# Recognition of a DUF3305 domain-containing protein by a minibinder

The surface covered by this 76-residue minibinder is largely hydrophobic, formed where helices meet strands and bordered by polar loops and charged side chains. It belongs to a DUF3305 domain-containing protein from Pseudomonadota. All structures and binding effects here are computed rather than measured, and may be mistaken.

Target sequence: MSQPEPALPADAAPSLTVWYGRIPVDGNRWIDHRWEIVGLELDAAAPQTSADGQRVPRASPPLQLHGDEAEGYLLNLTASEPSLFVLVRTAEDDGNPAEAGPPRIAAISASFHEAARWIDGGETVERLPLPATWAEAIEAYARSRLKPPEEKRPKRRYAEAGDKHERPGH

Starting binder: RRRRDFLLKEMKRELEKPFPPSVVEELMSGFEKAIGEGNSSNSSFAFIIFKVFNENGFPWEEYKIAFKILRKFRRR

Predicted complex (target, then binder):
């Protein structure tokens, strides 16, 4: 049984680009815009800020799957709007918010548990729709991790491997 | 603790402004249980909001309102 710690299937793991849109802010002489996530693009060839500066790309870390998050994945997949949760870093970066680009993407997750931990830790979390093409792979991973871990070699089993039981010639 | 009980009561009052009483009662029940059970992935206040709001079909904008209220009462 292979270790299920890598991102989505390695031979199909897409590169991830989060797109921000620049939204005008009127009536504030210190801030003339804000940034809002407007989309996710897979396998963008060479994403670049649009000529008018209104769309700015940010590279995202890959989506990684972890067995400890299996319940969090399944809760999300059965939600009315399955989601990708995006950890963004904004407040520390805006020493000049009028000139600062959009937030950077620090992490991405499909787990309710992981998103909740980020929020409990005071982080800023945004949401995107989960790409439908990922749902099957995430579900298969999560269900395989909820089965009994017989093939994972539980440590306590071999500790009792009977030095006393395998006596030839009884 | 008396301070925690006071903060939970004030948090309940803030949650009752934007959310239906039945939803708030579900949240408060979950929060009280989470306090009693300690550190598990299923016992965080943010996770309780995820679970209750998911069960009630709330859109992400409602989650964000609840998370802002949670942050107001979490002094970390």
């Amino acid at each position: 049984m292979s270790q299920p710690e890598p991102a989505l299937p390695a031979d199909a793991a897409p590169s991830l680009t989060v797109w921000y849109g620049r939204i005008p802010v009127d009536g504030n002489r210190w801030i003339d815009h804000r940034w809002e996530i407007v989309g996710l693009e897979l396998d963008a060839a060479a994403p670049q800020t649009s000529a008018d500066g209104q769309r700015v790309p940010r590279a995202s870390p890959p989506l990684q799957l972890h067995g400890d998050e299996a319940e969090g994945y399944l809760l999300n997949l059965t939600a009315s709007e399955p989601s990708l949760f995006v950890l963004v870093r904004t407040a520390e970066d805006d020493g000049n918010p009028a000139e600062a680009g959009p937030p950077r993407i620090a992490a991405i997750s499909a787990s309710f548990h992981e998103a909740a931990r980020w929020i409990d830790g005071g982080e800023t979390v945004e949401r995107l729709p989960l790409p439908a093409t990922w749902a099957e792979a995430i579900e298969a991973y999560a269900r395989s991790r909820l089965k009994p871990p017989e093939e994972k070699r539980p440590k306590r089993r071999y500790a009792e491997a009977g030095d006393k039981h395998e006596r030839p010639g009884h | 603790r008396r301070r925690r009980d006071f903060l939970l009561k004030e948090m309940k009052r803030e949650l009752e402004k934007p959310f239906p009483p039945s939803v708030v009662e579900e949240l408060m029940s979950g929060f009280e249980k989470a306090i009693g059970e300690g550190n598990s992935s299923n016992s965080s206040f943010a996770f309780i909001i995820f679970k209750v709001f998911n069960e009630n079909g709330f859109p992400w904008e409602e989650y964000k309102i609840a998370f802002k209220i949670l942050r107001k009462f979490r002094r970390r």

The binder's third helix lays F47 against target L75, F112 and H113, and F50 against target F85, A115, A116 and I119. From its fourth helix, W60 covers the target's strands and F67 meets target I119. Binder S44, A46 and R74 gather around target D120. Each design makes one mutation in the template, the best binder so far.

## The helical face and its neighboring loop

Modeling suggests that, upon F47->W, the binder loses affinity for the target. Tryptophan still rests on target L75 and F112 but gives up the contact with H113. The larger ring probably fits this patch less well than phenylalanine does.

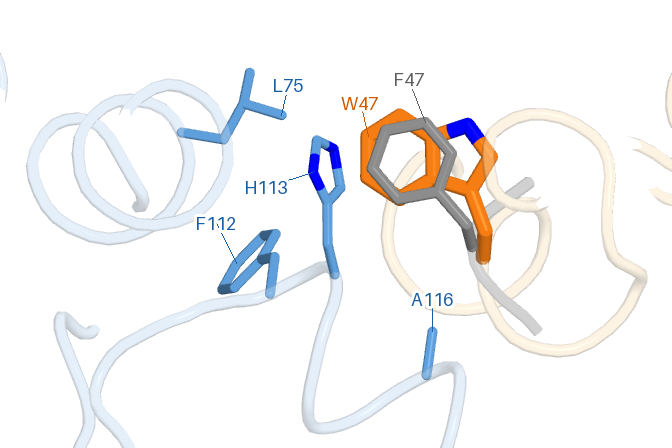
F47->W, with the old side chain gray, the new one orange, and target L75, F112, H113 and A116 blue. These views use one predicted model apiece and draw its polar contacts as dashes; the description keeps to bonds found in a majority of the models.

If the binder undergoes N54->S, its complex is predicted to form less readily. Asparagine touches target A79, whereas serine lies against target F112, and the backbone of binder A46 loses its hydrogen bond to target D120. Serine may be too short to engage the loop in the same way.

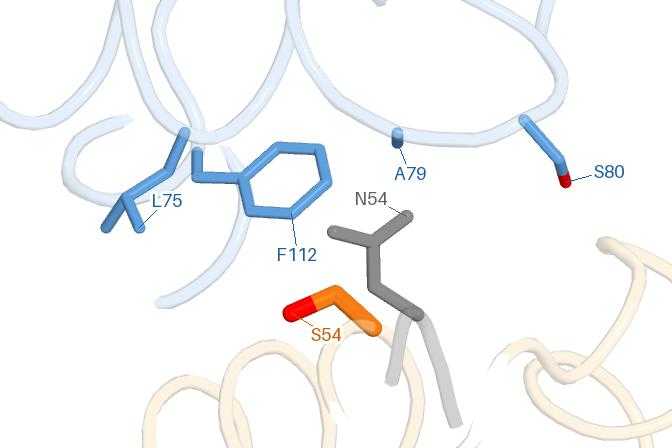
N54->S beside target L75, A79, S80 and F112.

Under A46->T, the computed affinity falls sharply. Threonine keeps alanine's packing against target A116 and I119, but neither its backbone nor binder S44 still bonds to target D120. Binder W60 gains a hydrogen bond to the backbone of target V125. In this template, a branched side chain appears to unsettle the arrangement around D120.

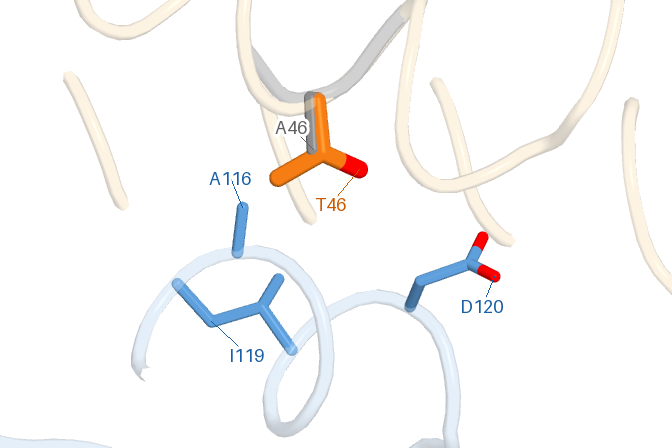
A46->T with target A116, I119 and D120, the old binder superposed on the new pose.

Modeling suggests that N42->Y costs the binder much of its affinity. Asparagine hydrogen-bonds to target H113, and a bulky ring may not fit in its place. The tyrosine design cannot be placed reliably on the target, however, so its contacts are unknown.

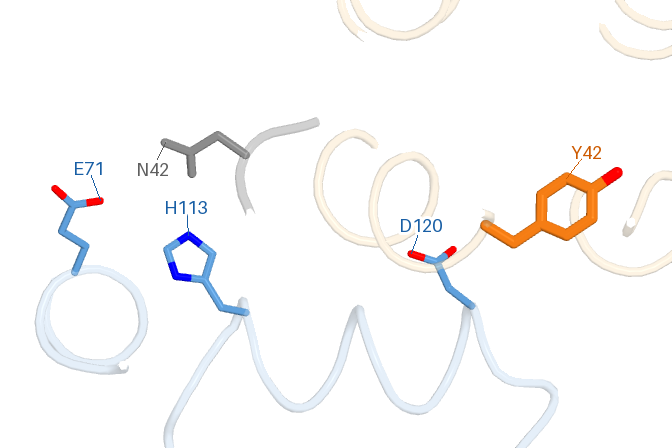
N42->Y laid onto the template's pose, with target E71, H113 and D120.

With N54->D, the complex is expected to form far less readily. Aspartate keeps the contact with target A79 and adds hydrogen bonds to the backbone and side chain of target S80. Yet the binder shifts, and its S44 and A46 lose their bonds to target D120. The local gain seems to come at the expense of the wider fit.

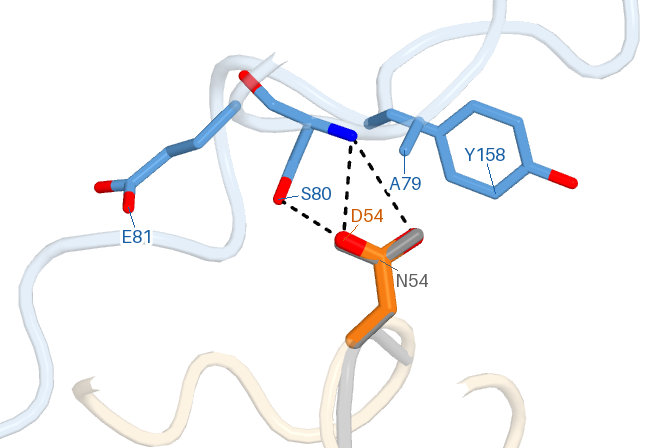
N54->D with target A79, S80 and E81, the old binder superposed on the new pose.

## Around target I119 and D120

Under F45->I, the predicted affinity moves steeply downward. Phenylalanine only grazes target D120, and isoleucine makes no lasting contact. The binder moves: its S44 and A46 lose their bonds to D120, and A46 leaves target I119, although binder N42 now bonds to D120 and W60 to the backbone of target V125. F45 may support the interface indirectly, through the binder's own packing.

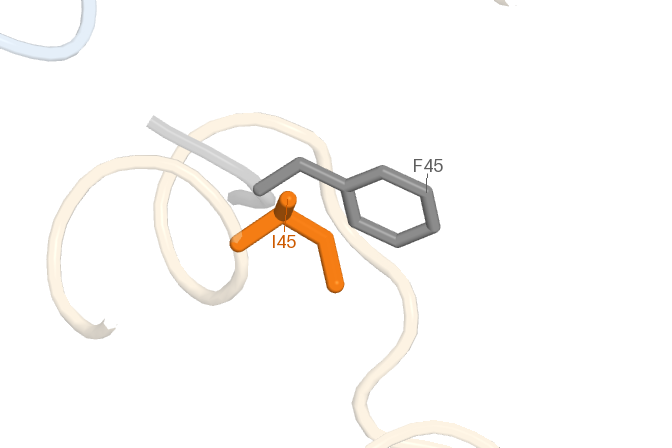
F45->I, with no target residue near enough to be drawn.

Upon F67->Y, modeling suggests a large loss of affinity. Phenylalanine lies against target I119, while the tyrosine design yields no trustworthy placement. A hydroxyl could be costly to bury at this nonpolar contact, but that remains conjecture.

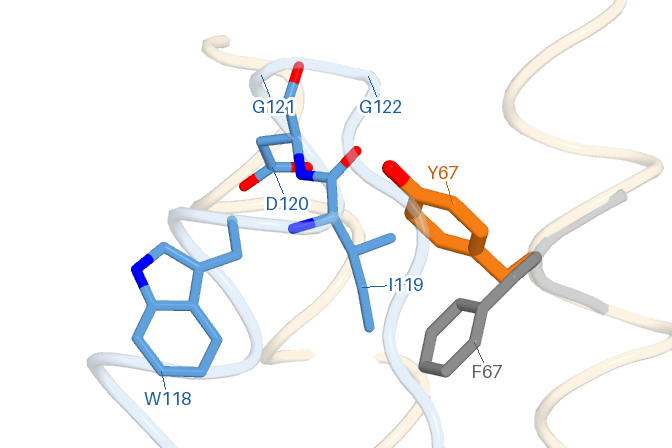
F67->Y laid onto the template's pose, with target W118 through G122.

If the binder undergoes A46->F, its complex is predicted to form less readily. The ring touches target A116, I119 and D120, but the pose changes. Binder S44 and residue 46 lose their bonds to D120, while binder S43 bonds to it through the backbone and touches target R117. This substitute grip may explain why phenylalanine costs less than the smaller threonine.

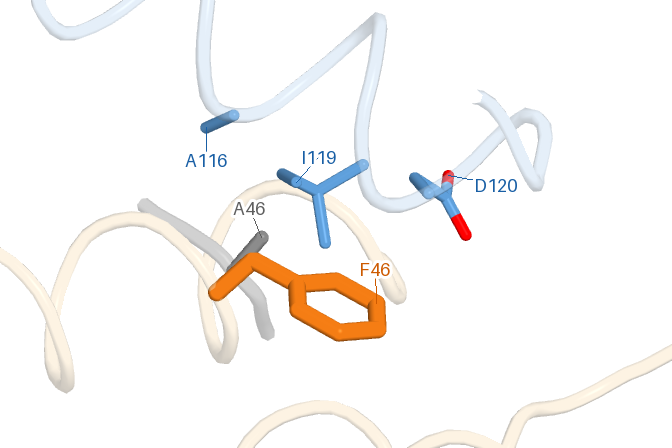
A46->F against target A116, I119 and D120.

Under S44->T, the modeled affinity drops markedly. Serine hydrogen-bonds to target D120; threonine, despite keeping a hydroxyl, finds no stable partner. The binder shifts, and its A46 loses hold of target I119 and D120, even as W60 gains contacts with target I119 and V125. The added methyl group probably disturbs a closely specified geometry.

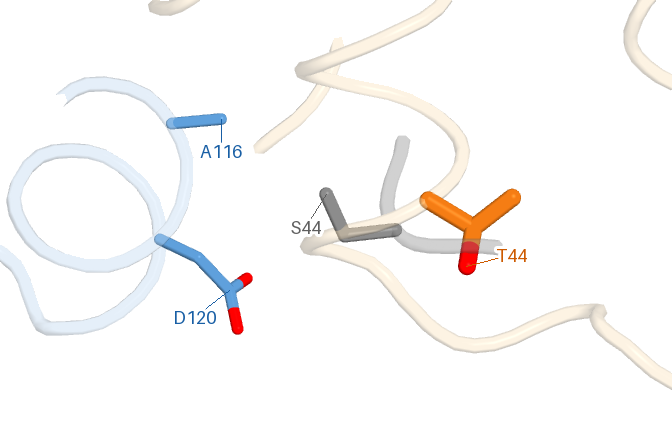
S44->T near target A116 and D120.

Modeling suggests that, upon R74->M, the binder loses a great deal of affinity. Arginine lies against target D120 and hydrogen-bonds to its backbone, whereas methionine makes no persistent contact and the pose shifts. A long chain without hydrogen-bond donors or positive charge appears insufficient beside this acidic residue.

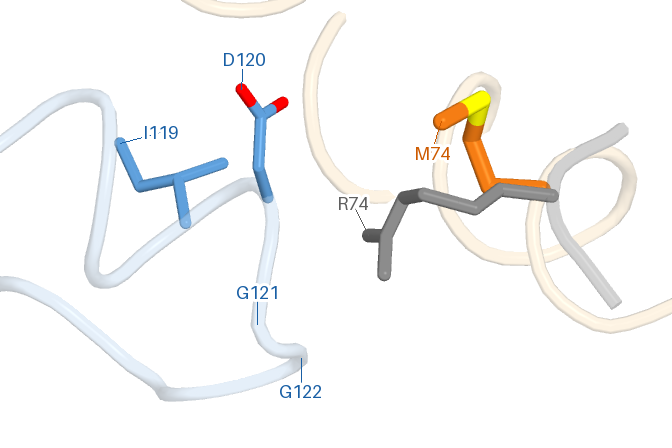
R74->M beside target I119, D120, G121 and G122.

With N42->Q, the complex is expected to form much less readily. The longer amide trades the hydrogen bond to target H113 for packing against target D120. In the altered pose, binder S44 and A46 no longer bond to D120, and A46 leaves target I119. As with tyrosine, extra length seems hard to accommodate here.

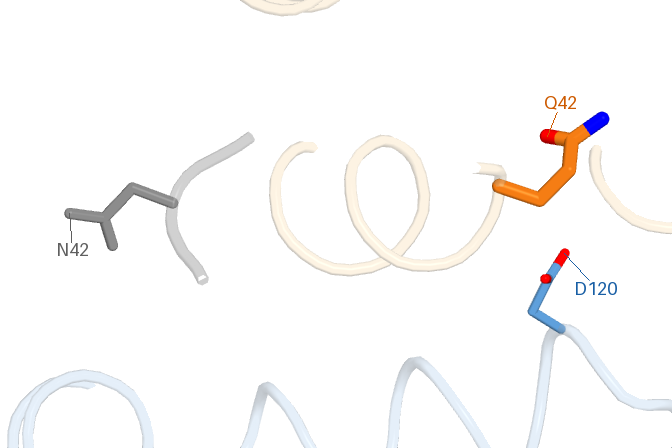
N42->Q with target D120, the old binder superposed on the new pose.

## The loop at target S80 and the adjoining hydrophobic patch

Under N54->H, the predicted affinity moves downward. Histidine keeps the contact with target A79, adds packing on L75 and F112, and hydrogen-bonds to target T78 and the L75 backbone. Binder S44, however, loses its bond to target D120. As with aspartate, richer local contacts apparently fail to repay a loss elsewhere.

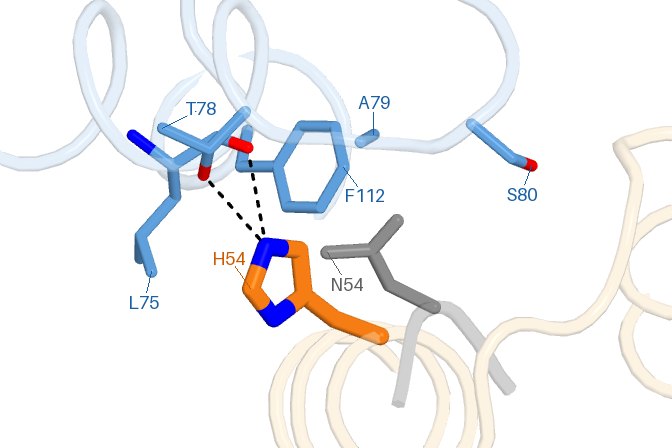
N54->H among target L75, T78, A79, S80 and F112.

Modeling suggests that, upon F50->L, the binder gains affinity. Leucine keeps the contacts with target F85, A115, A116 and I119 and also reaches F112. As the binder resettles, its S43 meets target R117 and D120, and its N54 leaves target A79 and bonds to the backbone of target E81. The smaller, nonplanar side chain may seat the helix better. Binder S44 and A46 lose their bonds to D120, so these are not indispensable. This design becomes the template.

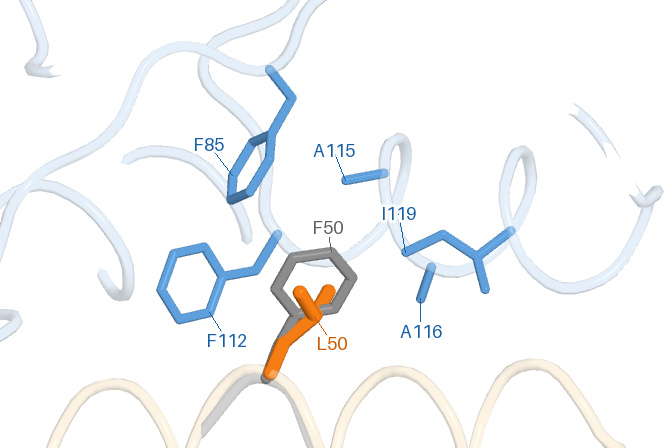
F50->L with target F85, F112, A115, A116 and I119, the old binder superposed on the new pose.

If this template undergoes E55->H, its complex is predicted to form far less readily. Either side chain merely brushes target S80. Elsewhere, binder N54 loses a hydrogen bond to the S80 backbone, and binder Y63 loses its packing and hydrogen bond with target R127. The mutation removes a negative charge, but its own contacts do not explain these losses.

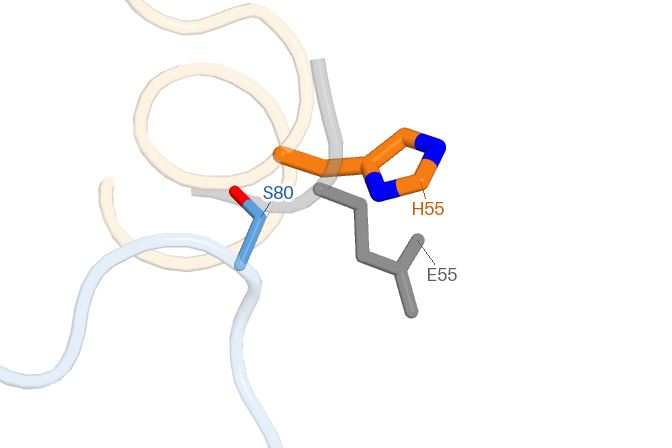
E55->H beside target S80.

## Along the binder's third helix

Under S43->N, the computed affinity hardly moves. Serine's packing against target R117 and D120 disappears, but binder N42 now touches target H113 and bonds to R117, and binder S44 regains its bond to D120. The exchanges seem to balance, and the template keeps serine.

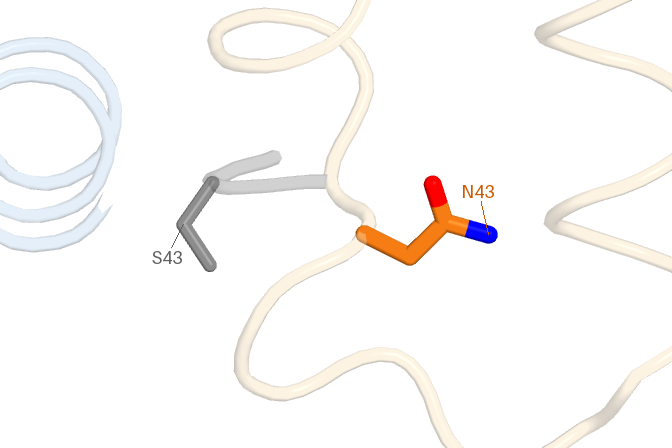
S43->N, the old binder superposed on the new pose, with no target residue near enough to be drawn.

Modeling suggests that, upon A46->T in the L50 template, the binder gains affinity. Threonine covers target A116 and I119 as alanine does, while binder W60 gains contact with I119 and binder Y63 loses its bond to target R127. The same mutation is strongly disfavored alongside F50, where it costs the bonds from binder residues 44 and 46 to target D120. Those bonds are already absent here, so threonine can plausibly improve packing without that penalty. The template now carries both L50 and T46.

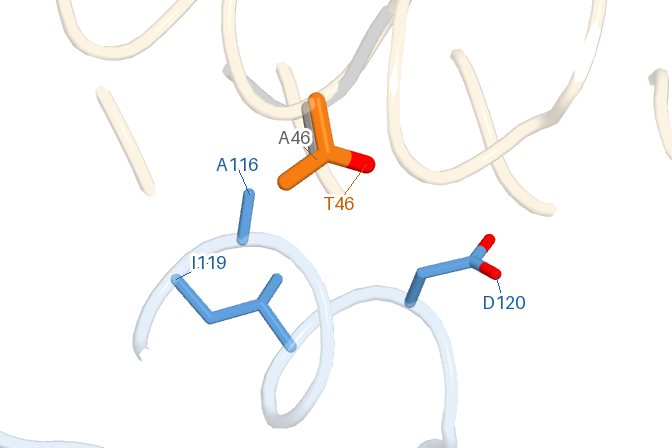
A46->T against target A116, I119 and D120.

With N42->S, the complex is expected to form about as readily. In this template asparagine only skims target D120, whereas serine hydrogen-bonds to it. A polar bond at the rim may gain little over contact with water. The template retains asparagine.

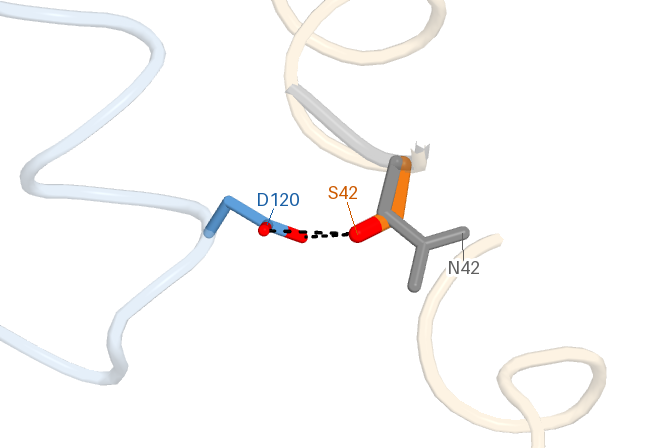
N42->S with target D120, the old binder superposed on the new pose.

Under N54->S in the current template, the predicted affinity moves downward. Asparagine bonds to the backbone of target S80 and E81 and lies against E81 and F112. Serine keeps the F112 contact and bonds to S80 through its own backbone, but loses E81. Binder L50 also leaves target I119, although binder Y63 regains its bond to target R127. The amide's reach again seems better suited to this loop.

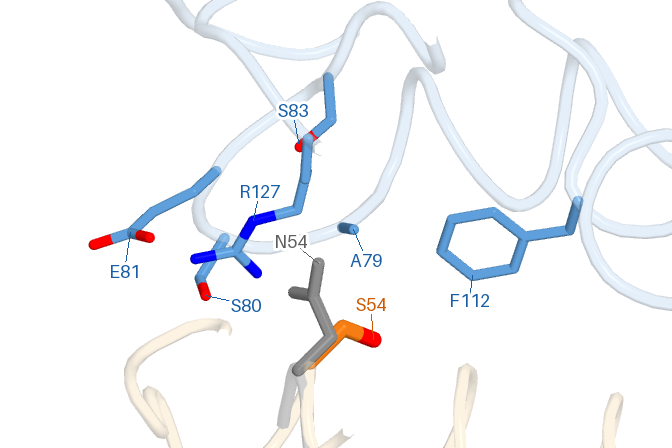
N54->S among target A79, S80, E81, S83, F112 and R127.

## The interface as a whole

The best design overall combines F50->L and A46->T. It is predicted to bind better than the starting binder, and its interface is modeled with confidence.

Final binder: RRRRDFLLKEMKRELEKPFPPSVVEELMSGFEKAIGEGNSSNSSFTFIILKVFNENGFPWEEYKIAFKILRKFRRR

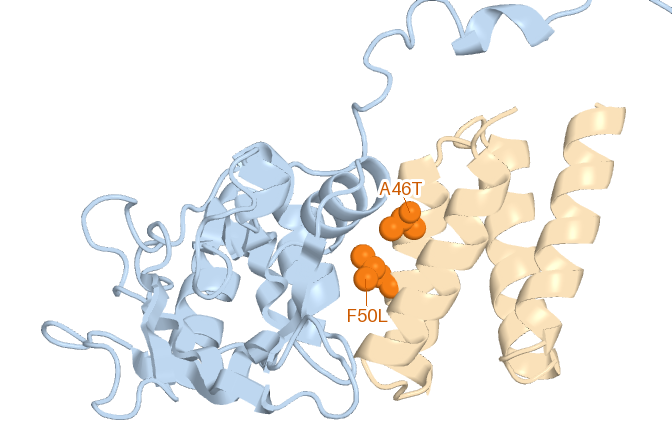
The final complex, with the target pale blue, the binder pale orange, and the side chains from A46->T and F50->L as orange spheres.

The predictions favor close-fitting hydrophobic groups at the center of this surface. These are phenylalanine at binder position 47, against target L75, F112 and H113, and leucine at 50, between target F85 and the helix bearing A116 and I119. Threonine is favored at 46 alongside L50, but not alongside F50. Binder F67 also covers target I119, while W60, whose replacement is untested, spans target F85, I119 and V125 through R127.

At the edges, they favor polar side chains of particular lengths. Asparagine at binder position 54 engages the backbone of target S80 and E81, and arginine at 74 bonds to the backbone of target D120 and forms a salt bridge with its side chain. Serine or asparagine serves at binder 42 and 43. Further contacts, also untested, join binder F58 and Y63 to target R127, binder K64 to target E126, and binder R71 to the backbone of target I119.

The predictions disfavor longer side chains at binder 42, threonine at 44, phenylalanine at 46, tryptophan at 47, tyrosine at 67 and methionine at 74, all judged in the starting template. They also disfavor serine, aspartate or histidine at 54, even where these add contacts, and counsel caution with binder F45 and E55, which appear to matter although they scarcely reach the target.